Design review of an antibody Fv against toxin RelE1

The starting design was an antibody Fv modelled against toxin RelE1 from Pseudomonadota. All structures and binding outcomes described here were predicted by computer, and none was measured.

Target sequence: MHRVLFTERARADLDRLHAFLDAKSPRAAKRAVQRIIEGIDLLALFPRSGVIVKGDLRNAFIRFGHSRYVVRYKIDADTVLITRIWHGKEARK

Starting design: VH: EVQLQQSGAELVRAGSSVKMSCKASGYTSTSGLINWVKQRPGQGLEWIGYIYTGNGNTKYNEKFKGKTTLTVDKSSSTAYMQLRSLTSEDSAVYFCARLFFGGDGQPTFYWGQGTTLTVSS VL: DIQMTQTTSSLSASLGDRVTISCRASQDIEKWLNWYQQKPDGTVSLLIYYTSKLASGVPSRFSGSGSGTDYSLTISNLEQEDIATYFCQQRDDYPFTFGGGTKLEIK

Modelled complex:
């Protein structure tokens, strides 16, 4: 079973995503973060389930209602390291 | 470890204004929601509002909207709360509390030590 | 505004006891309920978030439960350091209101 860790940049991404939703609905903000964390916990069980994007980096997709969040991560020994998180409608490469 | 350091106690005259600060230190990301809370002596807690330090966006409890202004200095990671037109009802301890996501992604709140404001007639 | 009620303002118990502190919301808050501890010196810390999730570093003798409008904090095996005032706060909707607090004393 892999442990999950967030880089400092991934934690800042969570802050940004939470704050954006919280301005509209505090309930939506909390549920979205909860859903993202739950989806990331599945990576500890199925670490290779994400789509390879470059080198050892992978993307996993988390649904929340009609929205999608993208989680960028890599597998380092027994660790799933979350490097970035963003909303599917944000411009990312 | 994350610590919130608040500015020192203030003694000010009624009718004036005051500006107090809240600064995060330790291992933190640069952005977060900083909440402000009022506690009058022998009374409960009141949520004043928050500011997101990433872009300065605020949300206020309507009760405090004409009384308070929340600002941030992004370069120093310092949040400020200004109270205007002070009355004795503004005498209280004011806390800041910041939402953090830890290395495991779980949320928490860290509280500052509080700033005591005394408003004299 | 969502009103939060802690009907017990003061509670006295013995070391080793199990105590339960209640918190009631004026409407369903969907478990978005936090518990805070304020020590006699005035310092405040998070104990529990989302009704039942323990904050980092909080002893396992603290637990939370509830749903809808009714929530509780349970402290088992009371210790001297548990002398404090305990506040609930809903974070379901603005303004994020607090209960009136329950002061715990140990004899």
């Amino acid at each position: 079973m892999h442990r999950v860790l967030f880089t400092e940049r991934a934690r800042a991404d969570l802050d940004r995503l939470h704050a954006f939703l919280d301005a509209k609905s505090p309930r939506a903000a909390k549920r979205a973060v909860q859903r993202i964390i739950e989806g990331i916990d599945l990576l500890a069980l199925f670490p290779r389930s994400g789509v390879i994007v470059k080198g050892d980096l992978r993307n996993a997709f988390i649904r929340f209602g009609h929205s999608r969040y993208v989680v960028r991560y890599k597998i380092d020994a027994d660790t799933v390291l979350i490097t970035r998180i963003w909303h599917g409608k944000e411009a990312r490469k | 470890e994350v610590q919130l350091q608040q500015s020192g106690a203030e003694l000010v005259r009624a009718g004036s204004s005051v500006k107090m600060s809240c600064k995060a230190s330790g291992y933190t990301s640069t952005s977060g929601l900083i909440n402000w809370v009022k506690q009058r002596p022998g009374q409960g807690l009141e949520w004043i509002g928050y500011i997101y330090t990433g872009n300065g966006n605020t949300k206020y409890n309507e009760k405090f909207k004409g009384k308070t202004t929340l600002t941030v200095d992004k370069s120093s990671s310092t949040a400020y709360m200004q109270l205007r037109s002070l009355t004795s009802e503004d005498s209280a301890v004011y806390f800041c509390a910041r939402l953090f996501f830890g290395g495991d992604g779980q949320p928490t709140f860290y509280w500052g030590q509080g700033t005591t404001l005394t408003v004299s007639s | 505004d969502i009103q939060m009620t802690q009907t017990t303002s003061s509670l006295s118990a013995s070391l080793g006891d199990r105590v339960t502190i209640s918190c009631r919301a004026s409407q369903d808050i969907e478990k978005w309920l936090n518990w805070y501890q304020q020590k006699p010196d005035g310092t405040v810390s998070l104990l529990i978030y989302y009704t039942s999730k323990l904050a980092s570093g909080v002893p396992s003798r603290f637990s939370g439960s509830g749903s809808g409008t009714d929530y509780s904090l349970t402290i088992s095996n009371l210790e001297q350091e548990d002398i404090a005032t305990y506040f609930c706060q809903q974070r379901d909707d603005y303004p994020f209101t607090f209960g009136g607090g329950t002061k715990l004393e140990i004899k």

Numbering runs sequentially along each chain. Binder residues carry VH or VL, and unprefixed residues belong to the target.

The Fv lay across a mostly helical surface. VH F101 packed against L14, D15, H18 and V33, with VH L99 also on H18, while the VH G103 backbone hydrogen-bonded to that of strand residue F6. VH Y50 and VL Y94 hydrogen-bonded to D22. VL E30 formed salt bridges with R27 and R31, and VL D92 with R27. Each round mutated the working design, the best so far, and was judged against it.

Round 1. VH S31→E and VH Y52→W were made together. The serine, in CDR-H1, had grazed D15, and the tyrosine, in CDR-H2, had packed on A19. The predicted result was a large loss of binding, and the starting design stayed. No reliable pose emerged. A glutamate beside acidic D15 may have been repelled, or the tryptophan may have crowded the helix, but the two could not be separated.

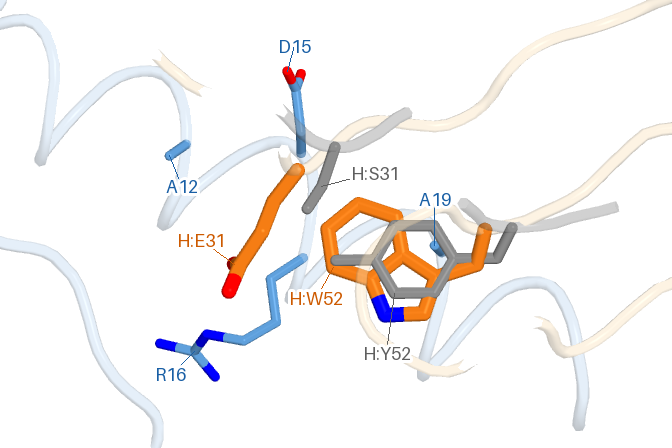
VH S31→E and VH Y52→W near target A12, D15, R16 and A19, with old side chains gray, new ones orange and target residues blue. The close-ups each come from a single predicted structure, whose polar contacts are dashed; the discussion ignores those that don't recur across predictions.

Round 2. VH G105→I added a branched side chain in CDR-H3, where glycine had lightly touched F6, L14 and I37. Predicted affinity fell sharply, and the mutation was dropped. The variant could not be placed with confidence. Although those neighbours are hydrophobic, the loop may have needed glycine's small size or backbone freedom.

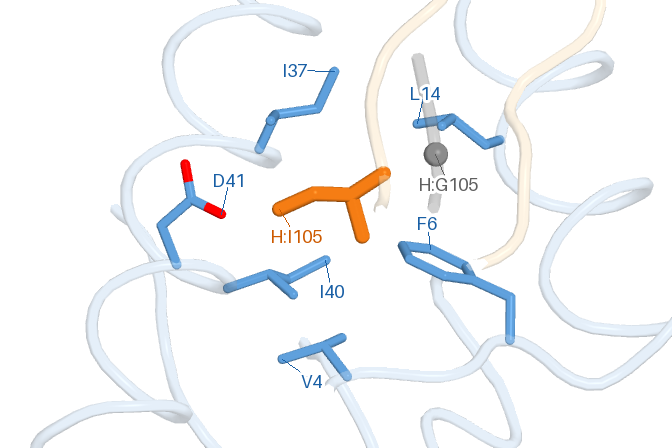
VH G105→I with target F6, L14, I37 and nearby residues.

Round 3. VL Y50→F removed the hydroxyl from a CDR-L2 tyrosine that had only brushed Q34. In the modelled complex, the variant bound less favorably than the working design and was set aside. Its pose was uncertain. A polar tip may suit the neighbouring glutamine better than a bare ring, but so faint a contact explained little.

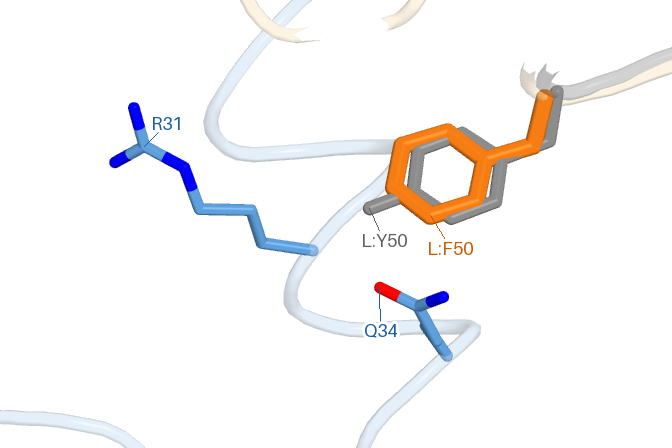
VL Y50→F with target R31 and Q34.

Round 4. VH L99→Y replaced the CDR-H3 leucine that had packed on H18. Predicted affinity rose greatly, and the variant became the working design. The tyrosine still packed on H18, and its flat ring probably fitted the histidine better. Nearby, VH S31 gained a hydrogen bond to D15, VH Y52 packed on R16, and the backbone hydrogen bond of VH F101 moved from R11 to D15.

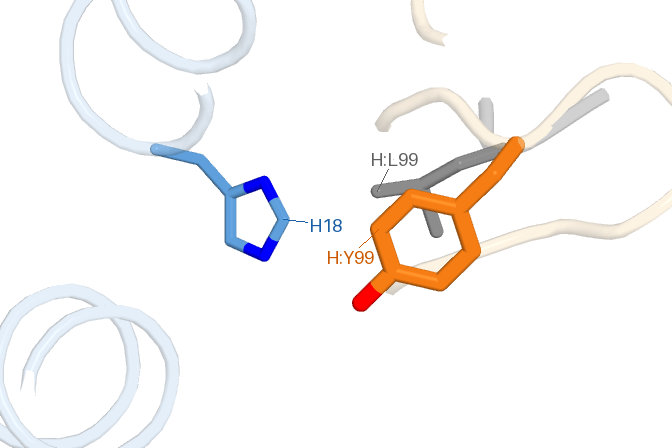
VH L99→Y with target H18.

Round 5. VH Y27→L changed a CDR-H1 tyrosine that had packed on E8 at the start and by now barely reached it. The mutation was predicted to reduce affinity greatly, so the tyrosine stayed. No dependable pose was found. The marginal contact did not account for this, though the ring may have supported the shape of its own loop.

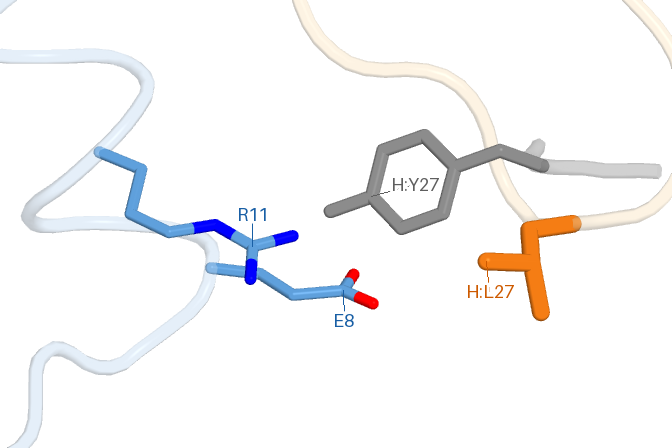
VH Y27→L with target E8 and R11.

Round 6. VH Y99→S exchanged the ring lying on H18 for a small polar side chain. The expected result was much weaker binding, and the tyrosine was retained. Serine made no lasting target contact. VL D92 gained a backbone hydrogen bond to K30, but VH Y52 left R16, and VH F101 lost both its H18 packing and its bond to D15. Bulk here seemed to help seat the neighbouring residues.

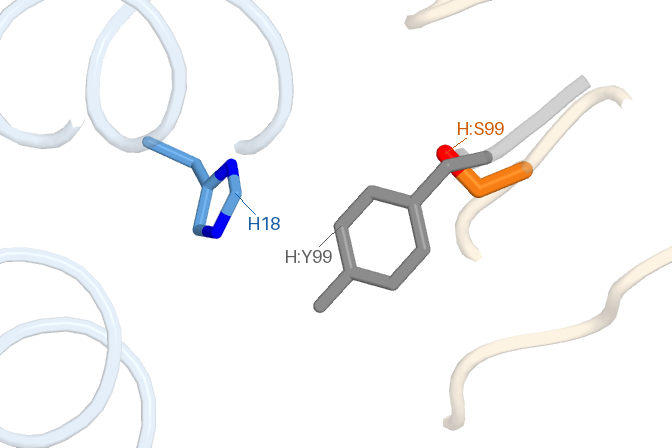
VH Y99→S with target H18.

Round 7. VL Y94→H altered a CDR-L3 residue that had packed on P26 and hydrogen-bonded to both the side chain and backbone of D22. With histidine in place, predicted affinity rose substantially, and the mutation was carried forward. It kept the P26 packing and the bond to the D22 side chain, without the one to the backbone. The contacts alone did not explain the gain, though a compact ring able to carry positive charge may sit better beside aspartate.

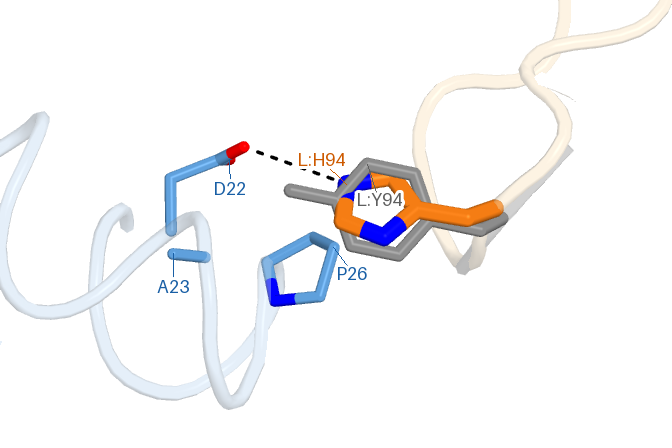
VL Y94→H with target D22, A23 and P26.

Round 8. VH G32→L was paired with VH Y52→N. The glycine had skimmed D15, and the tyrosine had packed on R16 and A19. The modelled variant bound far less favorably and was discarded. Leucine still only skimmed D15, asparagine scarcely reached A19, and VH S31 lost its contacts with A12 and D15. New contacts from VH L33 to D22 and VH K59 to A23 did not compensate. Either the missing ring or crowding in CDR-H1 could have been responsible.

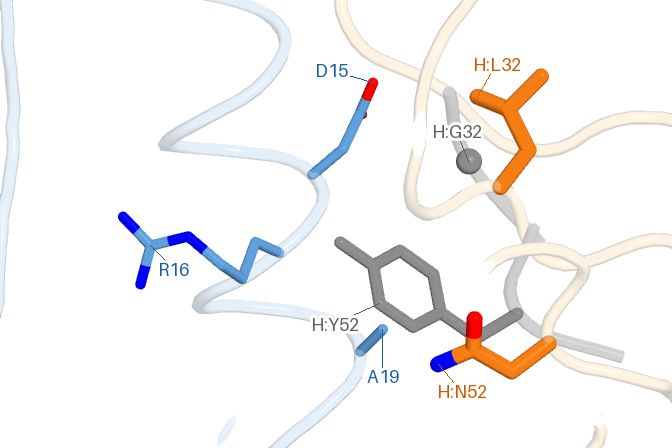
VH G32→L and VH Y52→N with target D15, R16 and A19.

Round 9. VH F101→V shrank the CDR-H3 side chain that had packed on L14, D15, H18 and V33. Computed affinity fell, and phenylalanine stayed. Valine kept H18, V33 and the backbone bond to D15, but no longer packed on L14 or D15. The VH G103 bond to F6 and the VL W32 packing on Q34 also went. Valine was suitably hydrophobic but apparently too short to fill the space between the helices.

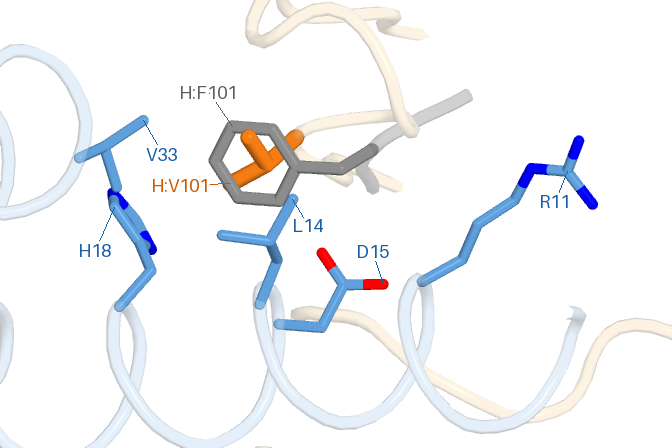
VH F101→V with target R11, L14, D15, H18 and V33.

Round 10. VH F101→K put a flexible, charged side chain in place of the same ring, between L14, D15, H18 and V33. This was predicted to be strongly affinity-reducing and was not kept. The variant had no trustworthy pose. Burying a charge against L14 and V33 probably cost more than any attraction to D15 could repay.

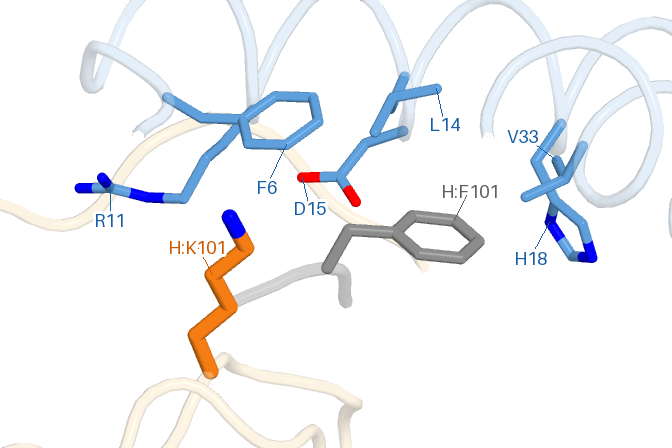
VH F101→K laid onto the earlier design's pose, with target F6, R11, L14, D15, H18 and V33.

Round 11. VH G103→F was combined with VL R91→E. The CDR-H3 glycine had bonded backbone to backbone with F6, and the CDR-L3 arginine had hydrogen-bonded through its backbone to K30. The predicted result was improved binding, and both mutations entered the working design. Phenylalanine kept the F6 bond and packed on T7, E8 and R11, while glutamate packed on K30 and formed a salt bridge with it. VH S29 gained a hydrogen bond to E8 and VH S31 one to R11, although VH R98 came near the like-charged R11. Both the added packing and the charge reversal plausibly helped, but neither was tested alone.

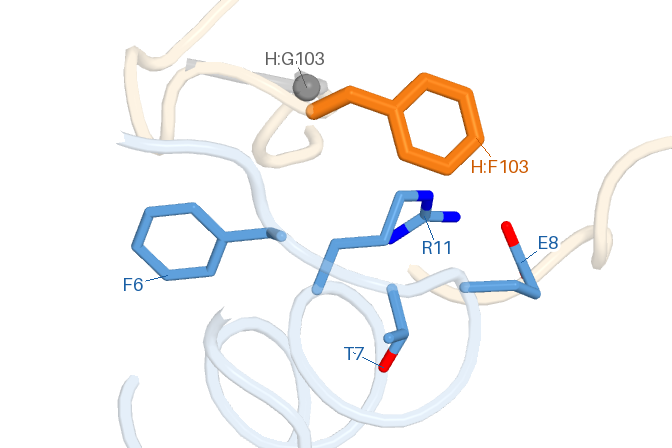
VH G103→F with target F6, T7, E8 and R11.

Round 12. VH F101→W enlarged the ring on L14, D15, H18 and V33, at a position whose backbone now bonded to R11 and D15. Predicted affinity dropped steeply, and the mutation was rejected. Tryptophan packed on R11, L14, D15 and V33 and hydrogen-bonded to D15, but lost H18. VH R98 gained a salt bridge with D15, while VH S29 left E8 and VH S31 lost its bond to R11. The larger ring seemed to fit only by disturbing its surroundings.

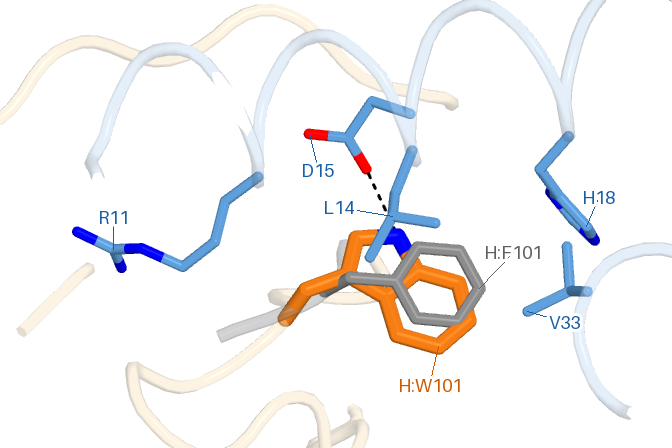
VH F101→W with target R11, L14, D15, H18 and V33.

Round 13. VL W32→Y and VL Y50→T were introduced together. The CDR-L1 tryptophan had packed on K30 and Q34, and the tyrosine had by now formed a hydrogen bond to Q34. The modelled variant bound about as favorably as the working design, which was kept. The new tyrosine packed on R27 and K30, threonine made no steady contact, and VH K59 bonded to the A23 backbone. The Q34 contacts thus appeared replaceable, at least in this combination.

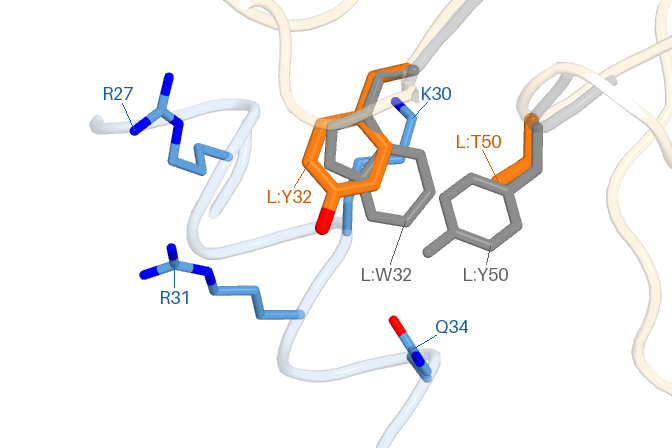
VL W32→Y and VL Y50→T with target R27, K30, R31 and Q34.

Round 14. VH Y52→W and VH Y99→F swapped the rings that had packed on R16 and A19, and on H18, respectively. Predicted affinity declined, and both tyrosines stayed. The new rings touched the same residues as the old, so the contacts offered no explanation. The added bulk at VH 52 or the loss of either hydroxyl may have mattered.

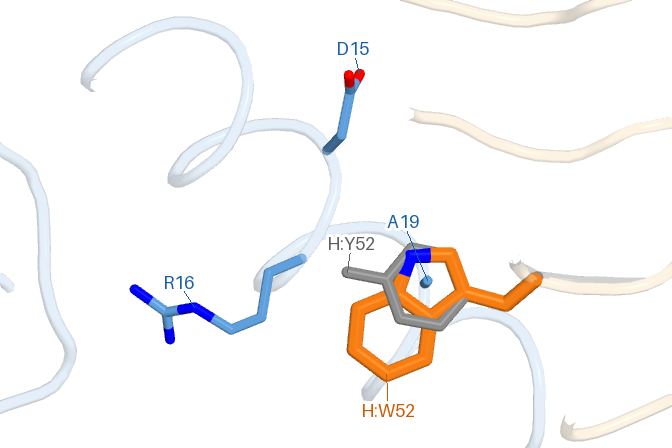
VH Y52→W with target D15, R16 and A19.

Round 15. VH F101→G removed the side chain that had contacted L14, D15, H18 and V33. The mutation was computed to weaken binding greatly and was dropped. Glycine merely grazed D15, VH S29 stopped packing on E8, and VH S31 lost its bonds to R11 and D15. The phenyl ring probably anchored CDR-H3 and helped hold CDR-H1 against the helix too.

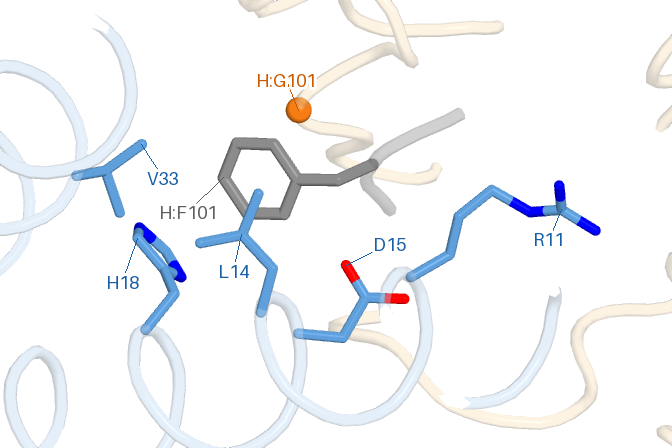
VH F101→G with target R11, L14, D15, H18 and V33.

Round 16. VH F100→L accompanied VH F103→N in CDR-H3. The first ring had lightly touched R11 and D15, and the second had packed on T7, E8 and R11. The expected result was weaker binding, so neither was adopted. Leucine remained marginal, and asparagine kept only the backbone bond to F6. VH Y27 packed on E8 and R11, but the bonds from VH S29 to E8 and VH S31 to R11 disappeared. This was consistent with a useful ring at VH 103, though VH F100→L may have contributed.

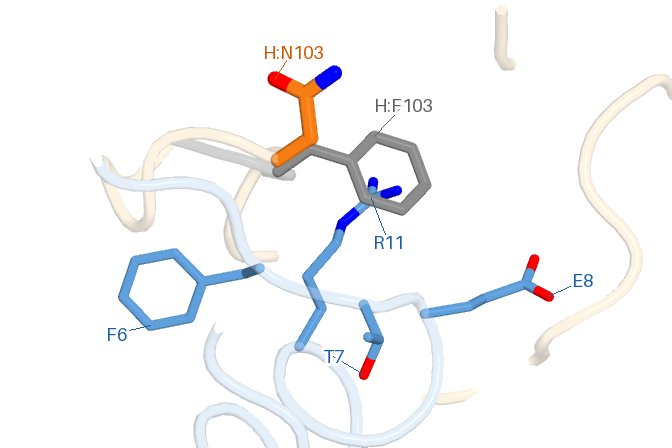
VH F103→N with target F6, T7, E8 and R11.

Round 17. VH Y99→P and VH F101→W changed both residues that had packed on H18, the latter also on L14, D15 and V33. With the pair in place, predicted affinity fell, and the working design stood. Proline only brushed D15, while tryptophan packed on R11, L14 and V33 and hydrogen-bonded to D15, so neither held H18. VH S29 and VH S31 lost the same contacts as in round 12. The decline was milder than with tryptophan alone, perhaps because proline left it more room.

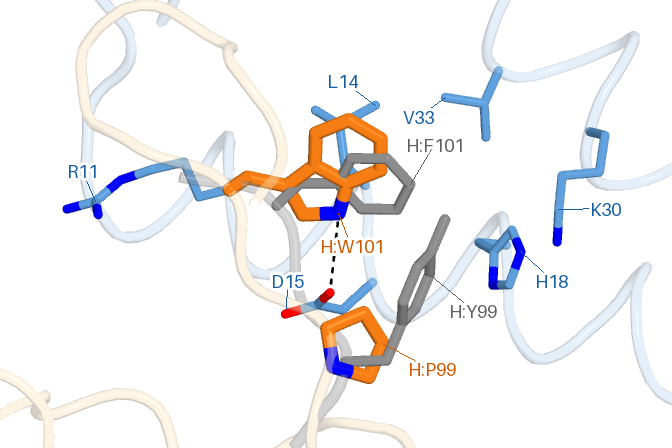
VH Y99→P and VH F101→W with target R11, L14, D15, H18, K30 and V33.

Round 18. VL D28→V removed a negative charge from CDR-L1, where aspartate had barely reached R27. Modelled binding was about unchanged, and the mutation was not carried forward. Valine was equally peripheral, although VH S31 lost its bond to R11. The aspartate had probably been too distant to add much.

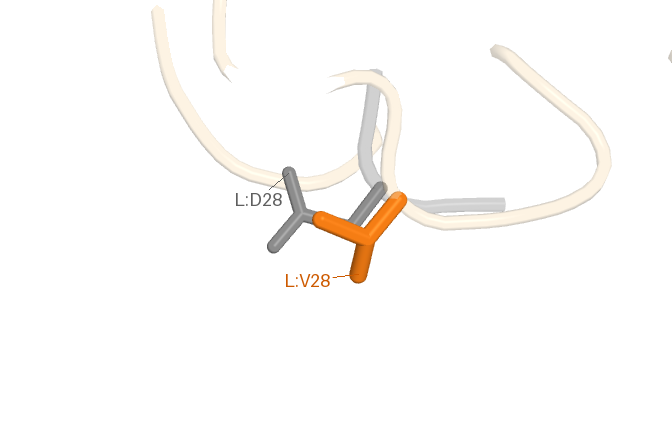
VL D28→V, with no target residue close enough to be drawn.

The best design was the one from round 11, carrying VH L99→Y, VH G103→F, VL R91→E and VL Y94→H. It was predicted to bind far better than the start, with a confidently modelled interface.

Final design: VH: EVQLQQSGAELVRAGSSVKMSCKASGYTSTSGLINWVKQRPGQGLEWIGYIYTGNGNTKYNEKFKGKTTLTVDKSSSTAYMQLRSLTSEDSAVYFCARYFFGFDGQPTFYWGQGTTLTVSS VL: DIQMTQTTSSLSASLGDRVTISCRASQDIEKWLNWYQQKPDGTVSLLIYYTSKLASGVPSRFSGSGSGTDYSLTISNLEQEDIATYFCQQEDDHPFTFGGGTKLEIK

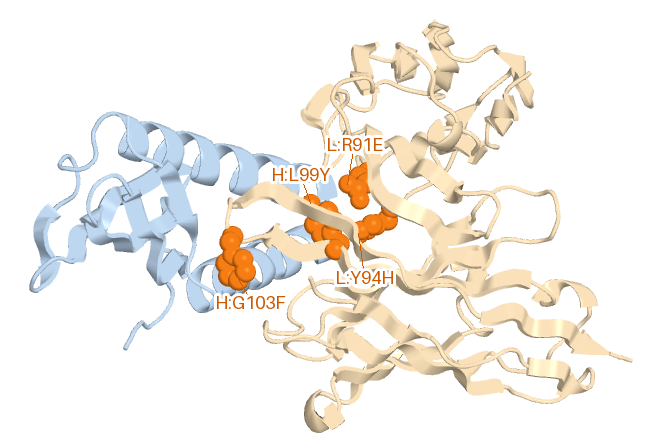
The whole final complex, with the target pale blue, the binder pale orange and side chains that differ from the start as orange spheres.

For this target, the predictions favored an aromatic core. Phenylalanine at VH 101, against L14, D15, H18 and V33, outperformed smaller, larger and charged replacements. Tyrosine was preferred at VH 99 beside H18, and histidine at VL 94 between D22 and P26. With less certainty, because they were changed only in pairs, the predictions favored tyrosine at VH 52 over R16 and A19, and phenylalanine at VH 103 over T7, E8 and R11, with its backbone bonded to F6.

Around that core, the best model met the basic R27, K30 and R31 with acidic VL E30, VL E91 and VL D92, and met E8, D15 and D22 with hydroxyls from VH S29, VH S31 and VH Y50. Of these, only VL E91 came from a mutation, and its share of the predicted gain was not isolated. VL 28, and VL 32 and VL 50 together, allowed some variation. The predictions argued against uncovering H18, adding bulk at VH G105, and treating light contacts as free to change, since VH Y27→L and VL Y50→F each left the pose uncertain.